Mutating a minibinder against a TetR family regulator

The target, a TetR family regulatory protein from Bacillota (possibly one domain of it): MEDNIYFKILELFGNKGRHFTTEDLARELGTSKRTIYTHFSSKNEMIDKTIDFVFGEIMKYDNSILESNEYSFQEKLEMFFHNLPDTYNISAIIRHSDDLQKYYPESWRKLNVYLNSLWDGVIQLIESEKDKTKKVNTVILRLILTETLRKLLDYEFVAKNQISFDSGSKAMYDIVLYGIFKRNDSQKKE

The starting binder, a 63-residue minibinder: MFDYLVEKFAGEVARILKYMPTYTDKKKKNLIKIFLNARTAYFSGFSDEEIEDIAERILKKVQ

The two are predicted to dock like this:
Amino acid sequence: MEDNIYFKILELFGNKGRHFTTEDLARELGTSKRTIYTHFSSKNEMIDKTIDFVFGEIMKYDNSILESNEYSFQEKLEMFFHNLPDTYNISAIIRHSDDLQKYYPESWRKLNVYLNSLWDGVIQLIESEKDKTKKVNTVILRLILTETLRKLLDYEFVAKNQISFDSGSKAMYDIVLYGIFKRNDSQKKE
Amino acid sequence: MFDYLVEKFAGEVARILKYMPTYTDKKKKNLIKIFLNARTAYFSGFSDEEIEDIAERILKKVQ
């Protein structure tokens, strides 16, 4: 119940922002508000636990890739960067990021901490495999990755530029991957 | 039972695998197993054999 509940909370928040209600959630789940409150003490906790759930699943995926012996360095980086957007329905958070920031400030702070720590595994992988990349300043890399994702959470920015979190994050990942990998001669020579 | 889960996740897996066209079927299936195991809401109670079976069925569906 709780794990399906988080995707429903994301959908409701994406549709209604601060106006989402526990009654809406109970209706969507076919249950009562009383039953919902046996799992959560408040709407604040619902949002807070939903953030933990999303990033917990991302981190489990990331750790499994890091621990695998079946993938090359390049393959691991590709897997890190291509899994994220639609799988976790992050666009729901983005549509109401201003409401999240204003009405759920502890959840907003937690999200921003996760955005920075999300890259710990990738940075460690790059630092351990320096001979497989161009010289990379990992302090700057983390800054680019973290701050670009943080800006893509800004509804005004994405609406003005007609870009989505999904399309923006993928564009950033393509630029970063192209810049990290050493050129190799896999292309046919003339 | 497993058919429902295969249908539920095949689309998401297909989108991920589009970025990995040169991966062997073994690598693709292993990635799917990692994907499923990360979705603890749906799969934490499943055995390794059940995850293997669901991953294989998803791989066949998205080819």
């Amino acid at each position: 119940m709780e794990d399906n509940i988080y995707f429903k909370i994301l959908e409701l928040f994406g549709n209604k922002g601060r106006h989402f209600t526990t009654e809406d959630l109970a209706r969507e789940l076919g249950t009562s508000k009383r039953t919902i409150y046996t799992h959560f003490s408040s709407k604040n906790e619902m949002i807070d636990k939903t953030i933990d759930f999303v990033f917990g699943e991302i981190m489990k995926y990331d750790n499994s890739i890091l621990e695998s012996n079946e993938y090359s360095f390049q393959e691991k980086l590709e897997m890190f960067f291509h899994n994220l957007p639609d799988t976790y329905n992050i666009s729901a958070i983005i549509r109401h990021s201003d409401d999240l920031q204003k009405y759920y400030p502890e959840s907003w702070r937690k999200l921003n901490v996760y955005l920075n720590s999300l890259w710990d595994g990738v940075i460690q992988l790059i630092e351990s495999e320096k001979d497989k990349t161009k010289k990379v300043n990992t302090v700057i890399l983390r800054l680019i990755l973290t701050e670009t994702l943080r800006k893509l959470l800004d509804y005004e920015f994405v609406a003005k530029n007609q870009i989505s979190f999904d399309s923006g994050s993928k564009a950033m990942y393509d630029i970063v991957l192209y810049g990290i990998f050493k050129r190799n001669d896999s292309q046919k020579k003339e | 039972m497993f058919d429902y889960l295969v249908e539920k996740f095949a689309g998401e897996v297909a989108r991920i695998l589009k970025y990995m066209p040169t991966y062997t079927d073994k690598k693709k299936k292993n990635l799917i197993k990692i994907f499923l195991n990360a979705r603890t809401a749906y799969f934490s109670g499943f055995s390794d054999e059940e995850i293997e079976d669901i991953a294989e069925r998803i791989l066949k569906k998205v080819q």

The site is largely helical. The binder's first helix lies by target H82 and N83, its second runs along target Y71 and Y61, and the following loop reaches target E57, F53 and F7. Every structure and outcome here is a prediction, not a laboratory measurement. Mutations always name binder residues, and each design is made from and compared with the incumbent, the best so far.

Q: Binder K8 has no steady partner, and I16 rests against target N83. After K8->R/I16->R, how well does the binder bind?

A: Probably better, by prediction, so this design becomes the incumbent. R8 forms a salt bridge with target D3, and R16 hydrogen-bonds to the backbone of target N83. Arginine's long, polar side chain seems to suit these partners, though either mutation could account for the gain.

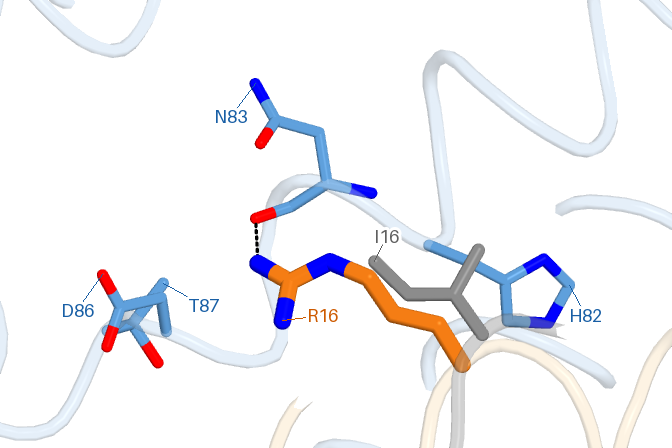
I16->R beside target H82, N83, D86 and T87, with the old side chain gray, the new one orange and target residues blue. Each close-up shows one of several predicted models, with close polar atoms joined by dashes; only those that persist from model to model count as bonds in the text.

Q: Binder L31, in the second helix, touches target Y61 and M79, and its backbone hydrogen-bonds to target Y71. Could L31->W boost binding?

A: Yes, it is predicted to, and it is carried forward. W31 keeps those contacts and adds a hydrogen bond to target Y61, although binder Y23 loses some contacts. Tryptophan probably fills this greasy patch more fully while offering a ring NH that leucine lacks.

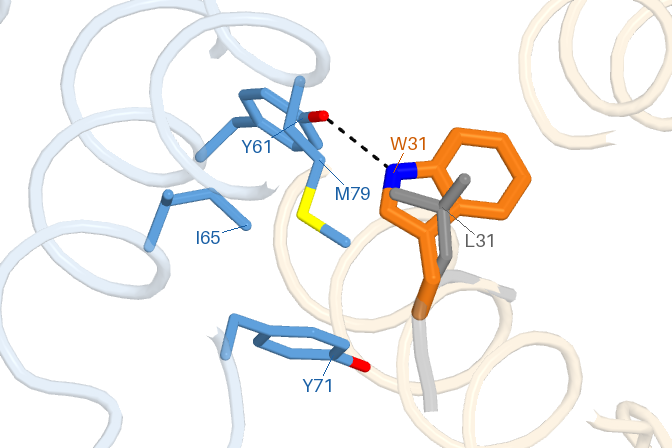
L31->W among target Y61, I65, Y71 and M79.

Q: Binder Y23, between the helices, lies against target E75 and M79 and hydrogen-bonds to E78. Binder T40, in the later loop, bonds to target E57 and touches K60. Would Y23->F/T40->S outcompete the incumbent?

A: No, it is expected to lose. F23 still nestles against the target but cannot bond to E78. S40 holds target E57 and reaches D3 but leaves K60. The missing hydroxyl or the missing methyl may be responsible.

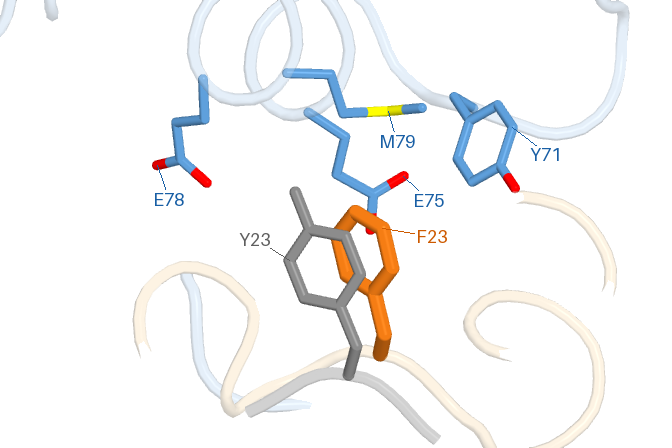
Y23->F near target Y71, E75, E78 and M79.

Q: Binder M20, just past the first helix, grazes target M79. Binder A38, in the second, sits against target K60 and Y61. Does M20->F/A38->S hurt or help binding?

A: Neither, by prediction, so the incumbent stays. F20 spreads over target E78, M79 and H82, and S38 keeps alanine's partners, while binder R16 trades its hydrogen bonds for another. More contact need not mean a better design.

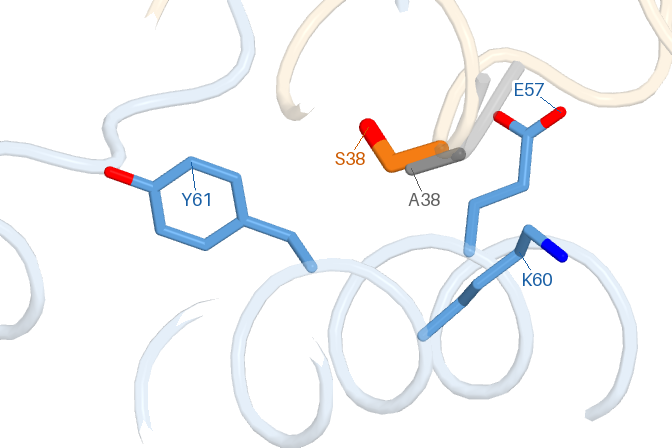
A38->S beside target E57, K60 and Y61.

Q: Binder R16 hydrogen-bonds to target T87 and the N83 backbone, and the binder's loop residue Y42 leans on target F7. Does R16->K/Y42->F leave binding unchanged?

A: No, predicted binding goes up, and both mutations join the incumbent. K16 keeps the backbone bond and also lies along target N83. F42 touches target Y88 as well as F7, and binder R15 settles against target D86. A plain ring may suit that aromatic corner, but the credit cannot be divided.

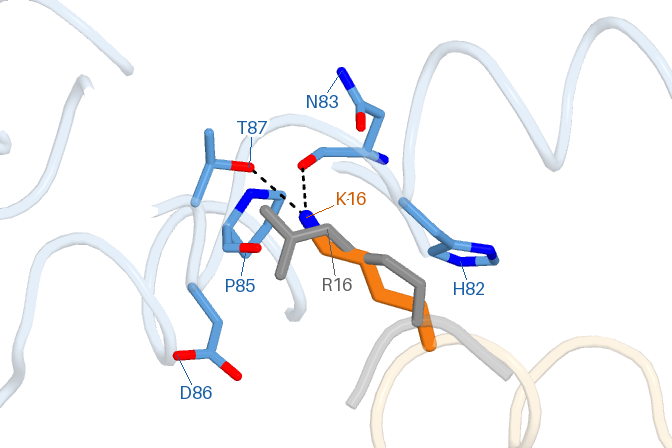
R16->K near target H82, N83, P85, D86 and T87.

Q: Binder K16 holds target N83, and binder N30, in the second helix, hydrogen-bonds to target Y71. Would K16->V/N30->F be worth keeping?

A: No, modelled binding declines. V16 only brushes target H82, and F30 rests on target E70 and Y71. Neither side chain can hydrogen-bond, which may explain the loss.

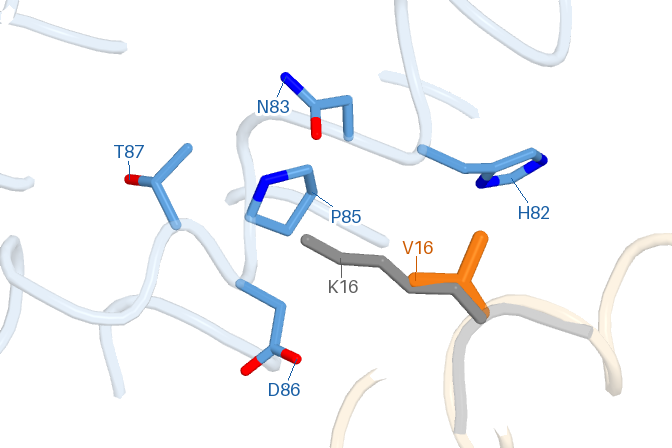
K16->V near target H82, N83, P85, D86 and T87.

Q: Binder N30 bonds to target Y71, and the binder's loop residue R39 lies against target Y88. After N30->D/R39->Y, how well does it bind?

A: Far less well, the prediction suggests. D30 loses its bond and puts a negative charge near target E70. Y39 shifts to target P85 and T87, bonding to the latter's backbone, while binder E12 comes close to the like-charged target D86. Repulsion is a plausible cause.

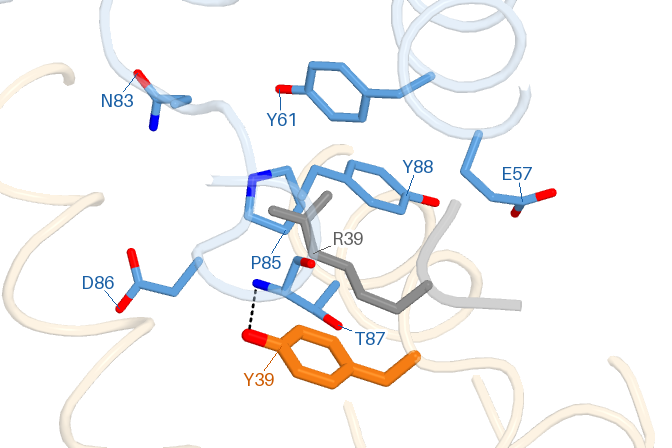
R39->Y with target E57, Y61, N83, P85, D86, T87 and Y88.

Q: Starting again from binder R39 against target Y88, could R39->K alone boost binding?

A: No, predicted binding stays level, and arginine remains. K39 leaves target Y88 and only skims E57. The Y88 contact therefore looks dispensable, at least while a long, positive side chain is present.

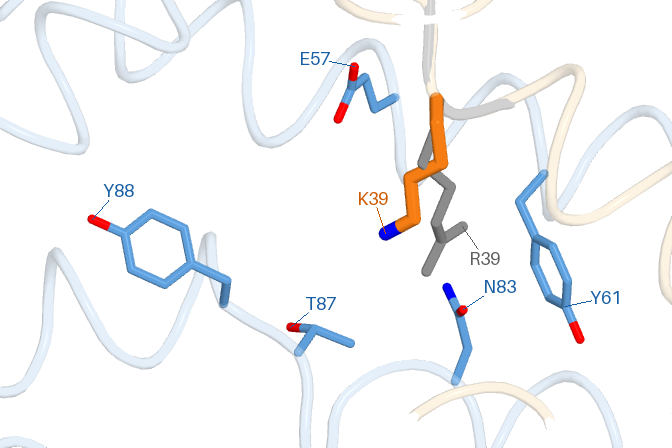
R39->K with target E57, Y61, N83, T87 and Y88.

Q: Binder Y19, in the first helix, rests on target H82 and K170. Binder K27, in the second, lies along target Y71, bonds to it through the backbone, and forms a salt bridge with E75. Would Y19->R/K27->R outcompete the incumbent?

A: No, it is expected to lose by a wide margin. R27 preserves the salt bridge and adds a bond to the target E70 backbone. R19 bonds to target H82 but brings positive charge near K170, and binder R15 loses its salt bridge to target D86. Position 19 is the likelier culprit, though it is not tested alone.

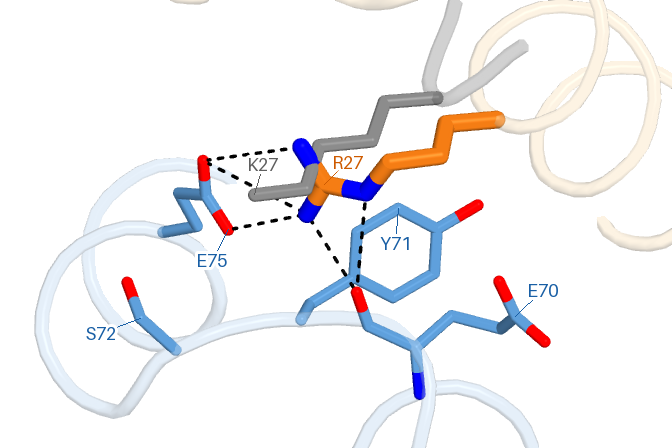
K27->R beside target E70, Y71, S72 and E75.

Q: Binder E12, in the first helix, lightly touches target D86, T87 and Y88, while binder R39 meets target Y88. Does E12->Q/R39->V hurt or help?

A: It is predicted to hurt badly. Q12 bonds to the target D86 backbone, and V39 moves to target P85 and T87. Binder K16 loses its side-chain bond to the target N83 backbone, as it does in the design with Y39. Removing the charge at 39 may unsettle this region.

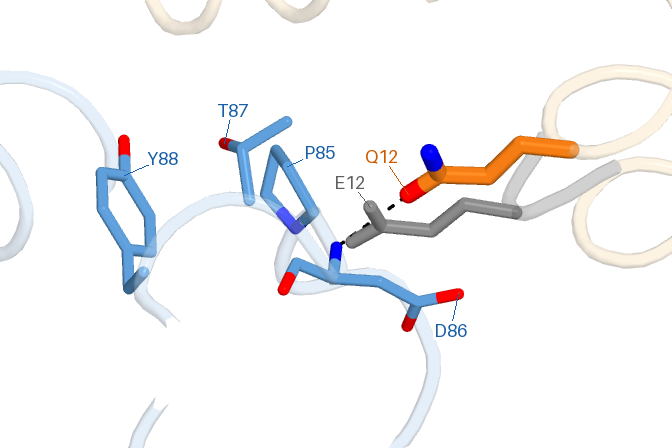
E12->Q near target P85, D86, T87 and Y88.

Q: Binder K27 pairs with target E75, and both it and binder N30 bond to target Y71. Does K27->L/N30->Y leave binding unchanged?

A: No, computed binding drops steeply. The variant has no reliable placement on the target, so its contacts cannot be read. Leucine cannot form the salt bridge, and tyrosine may be too bulky at 30.

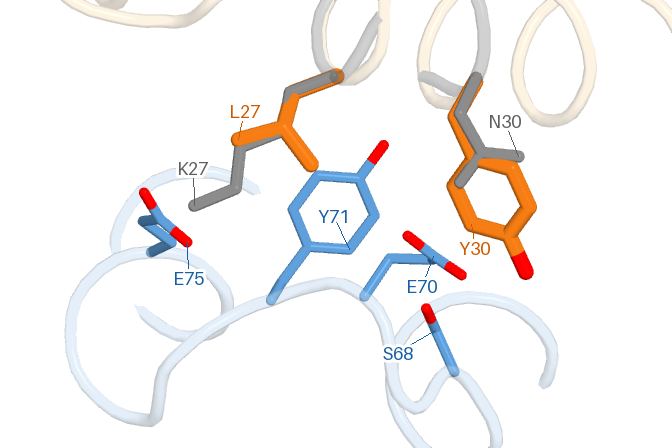
K27->L/N30->Y laid onto the incumbent's pose, by target S68, E70, Y71 and E75.

Q: Binder I34, in the second helix, fits against target Y61, S64 and I65. Binder T40 bonds to target E57 through both backbone and side chain, and touches K60. Would I34->M/T40->W be worth keeping?

A: No, expected binding declines sharply. M34 leaves target Y61 and I65, touching S64 and Y71 instead. W40 lies against target E57 without either bond. The compact, branched originals probably fit better.

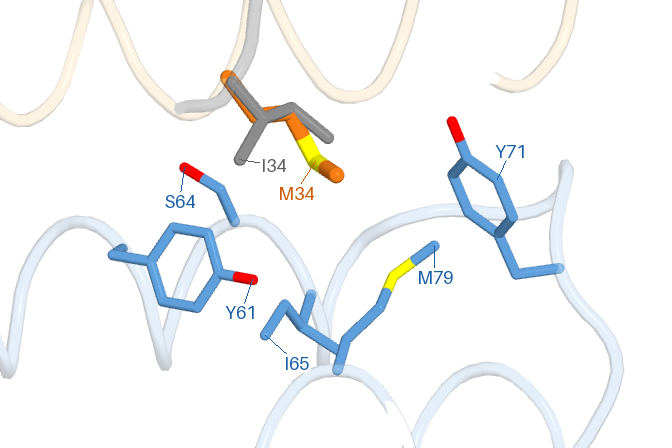
I34->M among target Y61, S64, I65, Y71 and M79.

Q: Binder Y23 bonds to target E78, and binder K27 pairs with target E75. After Y23->F/K27->E, how well does it bind?

A: Much less well, by prediction, and no trustworthy pose emerges. In the incumbent's arrangement, E27 would face the like-charged target E75, and F23 would lack the hydroxyl for target E78.

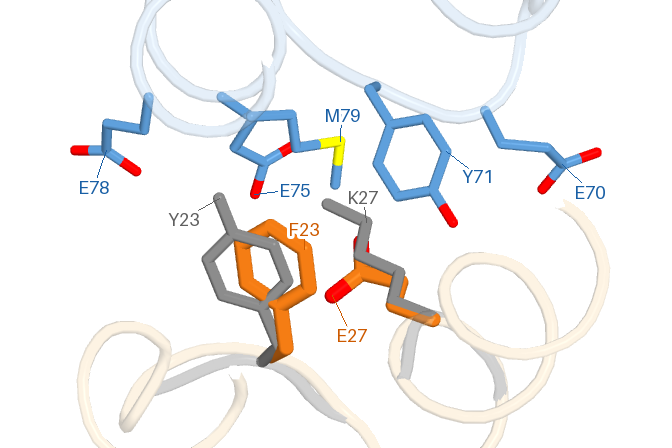
Y23->F/K27->E laid onto the incumbent's pose, by target E70, Y71, E75, E78 and M79.

Q: Binder Y19 covers target H82 and K170, and binder A38 tucks against target K60 and Y61. Could Y19->V/A38->R boost binding?

A: No, it is predicted to reduce binding greatly, and the placement is too uncertain to show contacts. Valine gives up the ring's broad surface, while arginine may crowd a space that accepts alanine or serine and repel target K60.

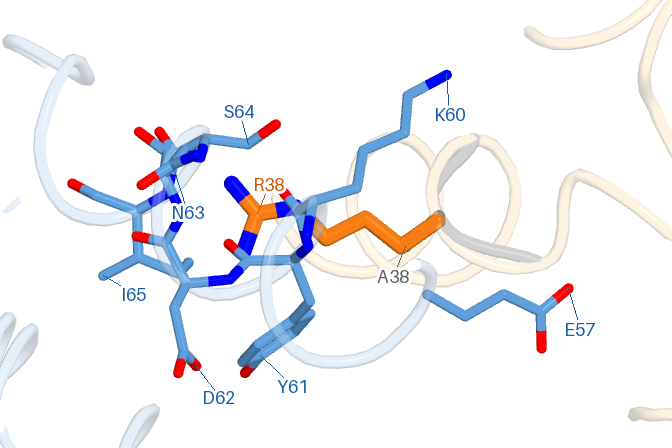
A38->R laid onto the incumbent's pose, by target E57, K60, Y61, D62, N63, S64 and I65.

Q: Binder E12 skims target D86, T87 and Y88. Binder W31 touches target Y61 and M79 and hydrogen-bonds to Y61. Would E12->N/W31->F outcompete the incumbent?

A: No, as modelled it would lose. N12 remains peripheral. F31 touches the same target residues but loses the bond to Y61, consistent with tryptophan's advantage over leucine.

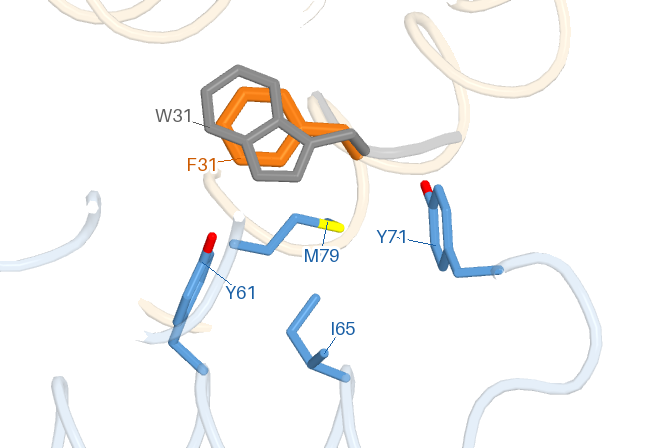
W31->F among target Y61, I65, Y71 and M79.

The best design overall carries K8->R/I16->K/L31->W/Y42->F and is predicted to bind far better than the start.

Its sequence: MFDYLVERFAGEVARKLKYMPTYTDKKKKNWIKIFLNARTAFFSGFSDEEIEDIAERILKKVQ

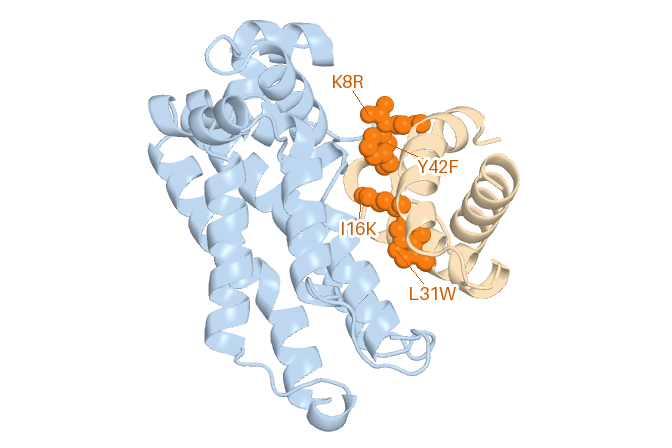
The final complex, with the target pale blue, the binder pale orange and side chains that differ from the start as orange spheres.

What does this target want? The predictions most clearly favor tryptophan at binder position 31, covering target Y61 and M79 and hydrogen-bonding to Y61. The other preferences come mainly from paired mutations and are less certain. Around that core, the predictions favor binder I34 against target Y61 and I65, a small side chain at 38, and binder T40 bonded to target E57. The target's acidic E75 and E78 suit binder K27 and Y23, and target Y71 suits a neutral polar partner in binder N30. Elsewhere, the predictions favor binder Y19 over target H82, binder K16 reaching the target N83 backbone, a long positive residue at 39, and binder F42 against target F7 and Y88.

They disfavor like charges near target E70, E75, K170 and perhaps K60, bulk at binder positions 30, 38 and 40, and trading hydrogen bonds or salt bridges for greasy contact alone.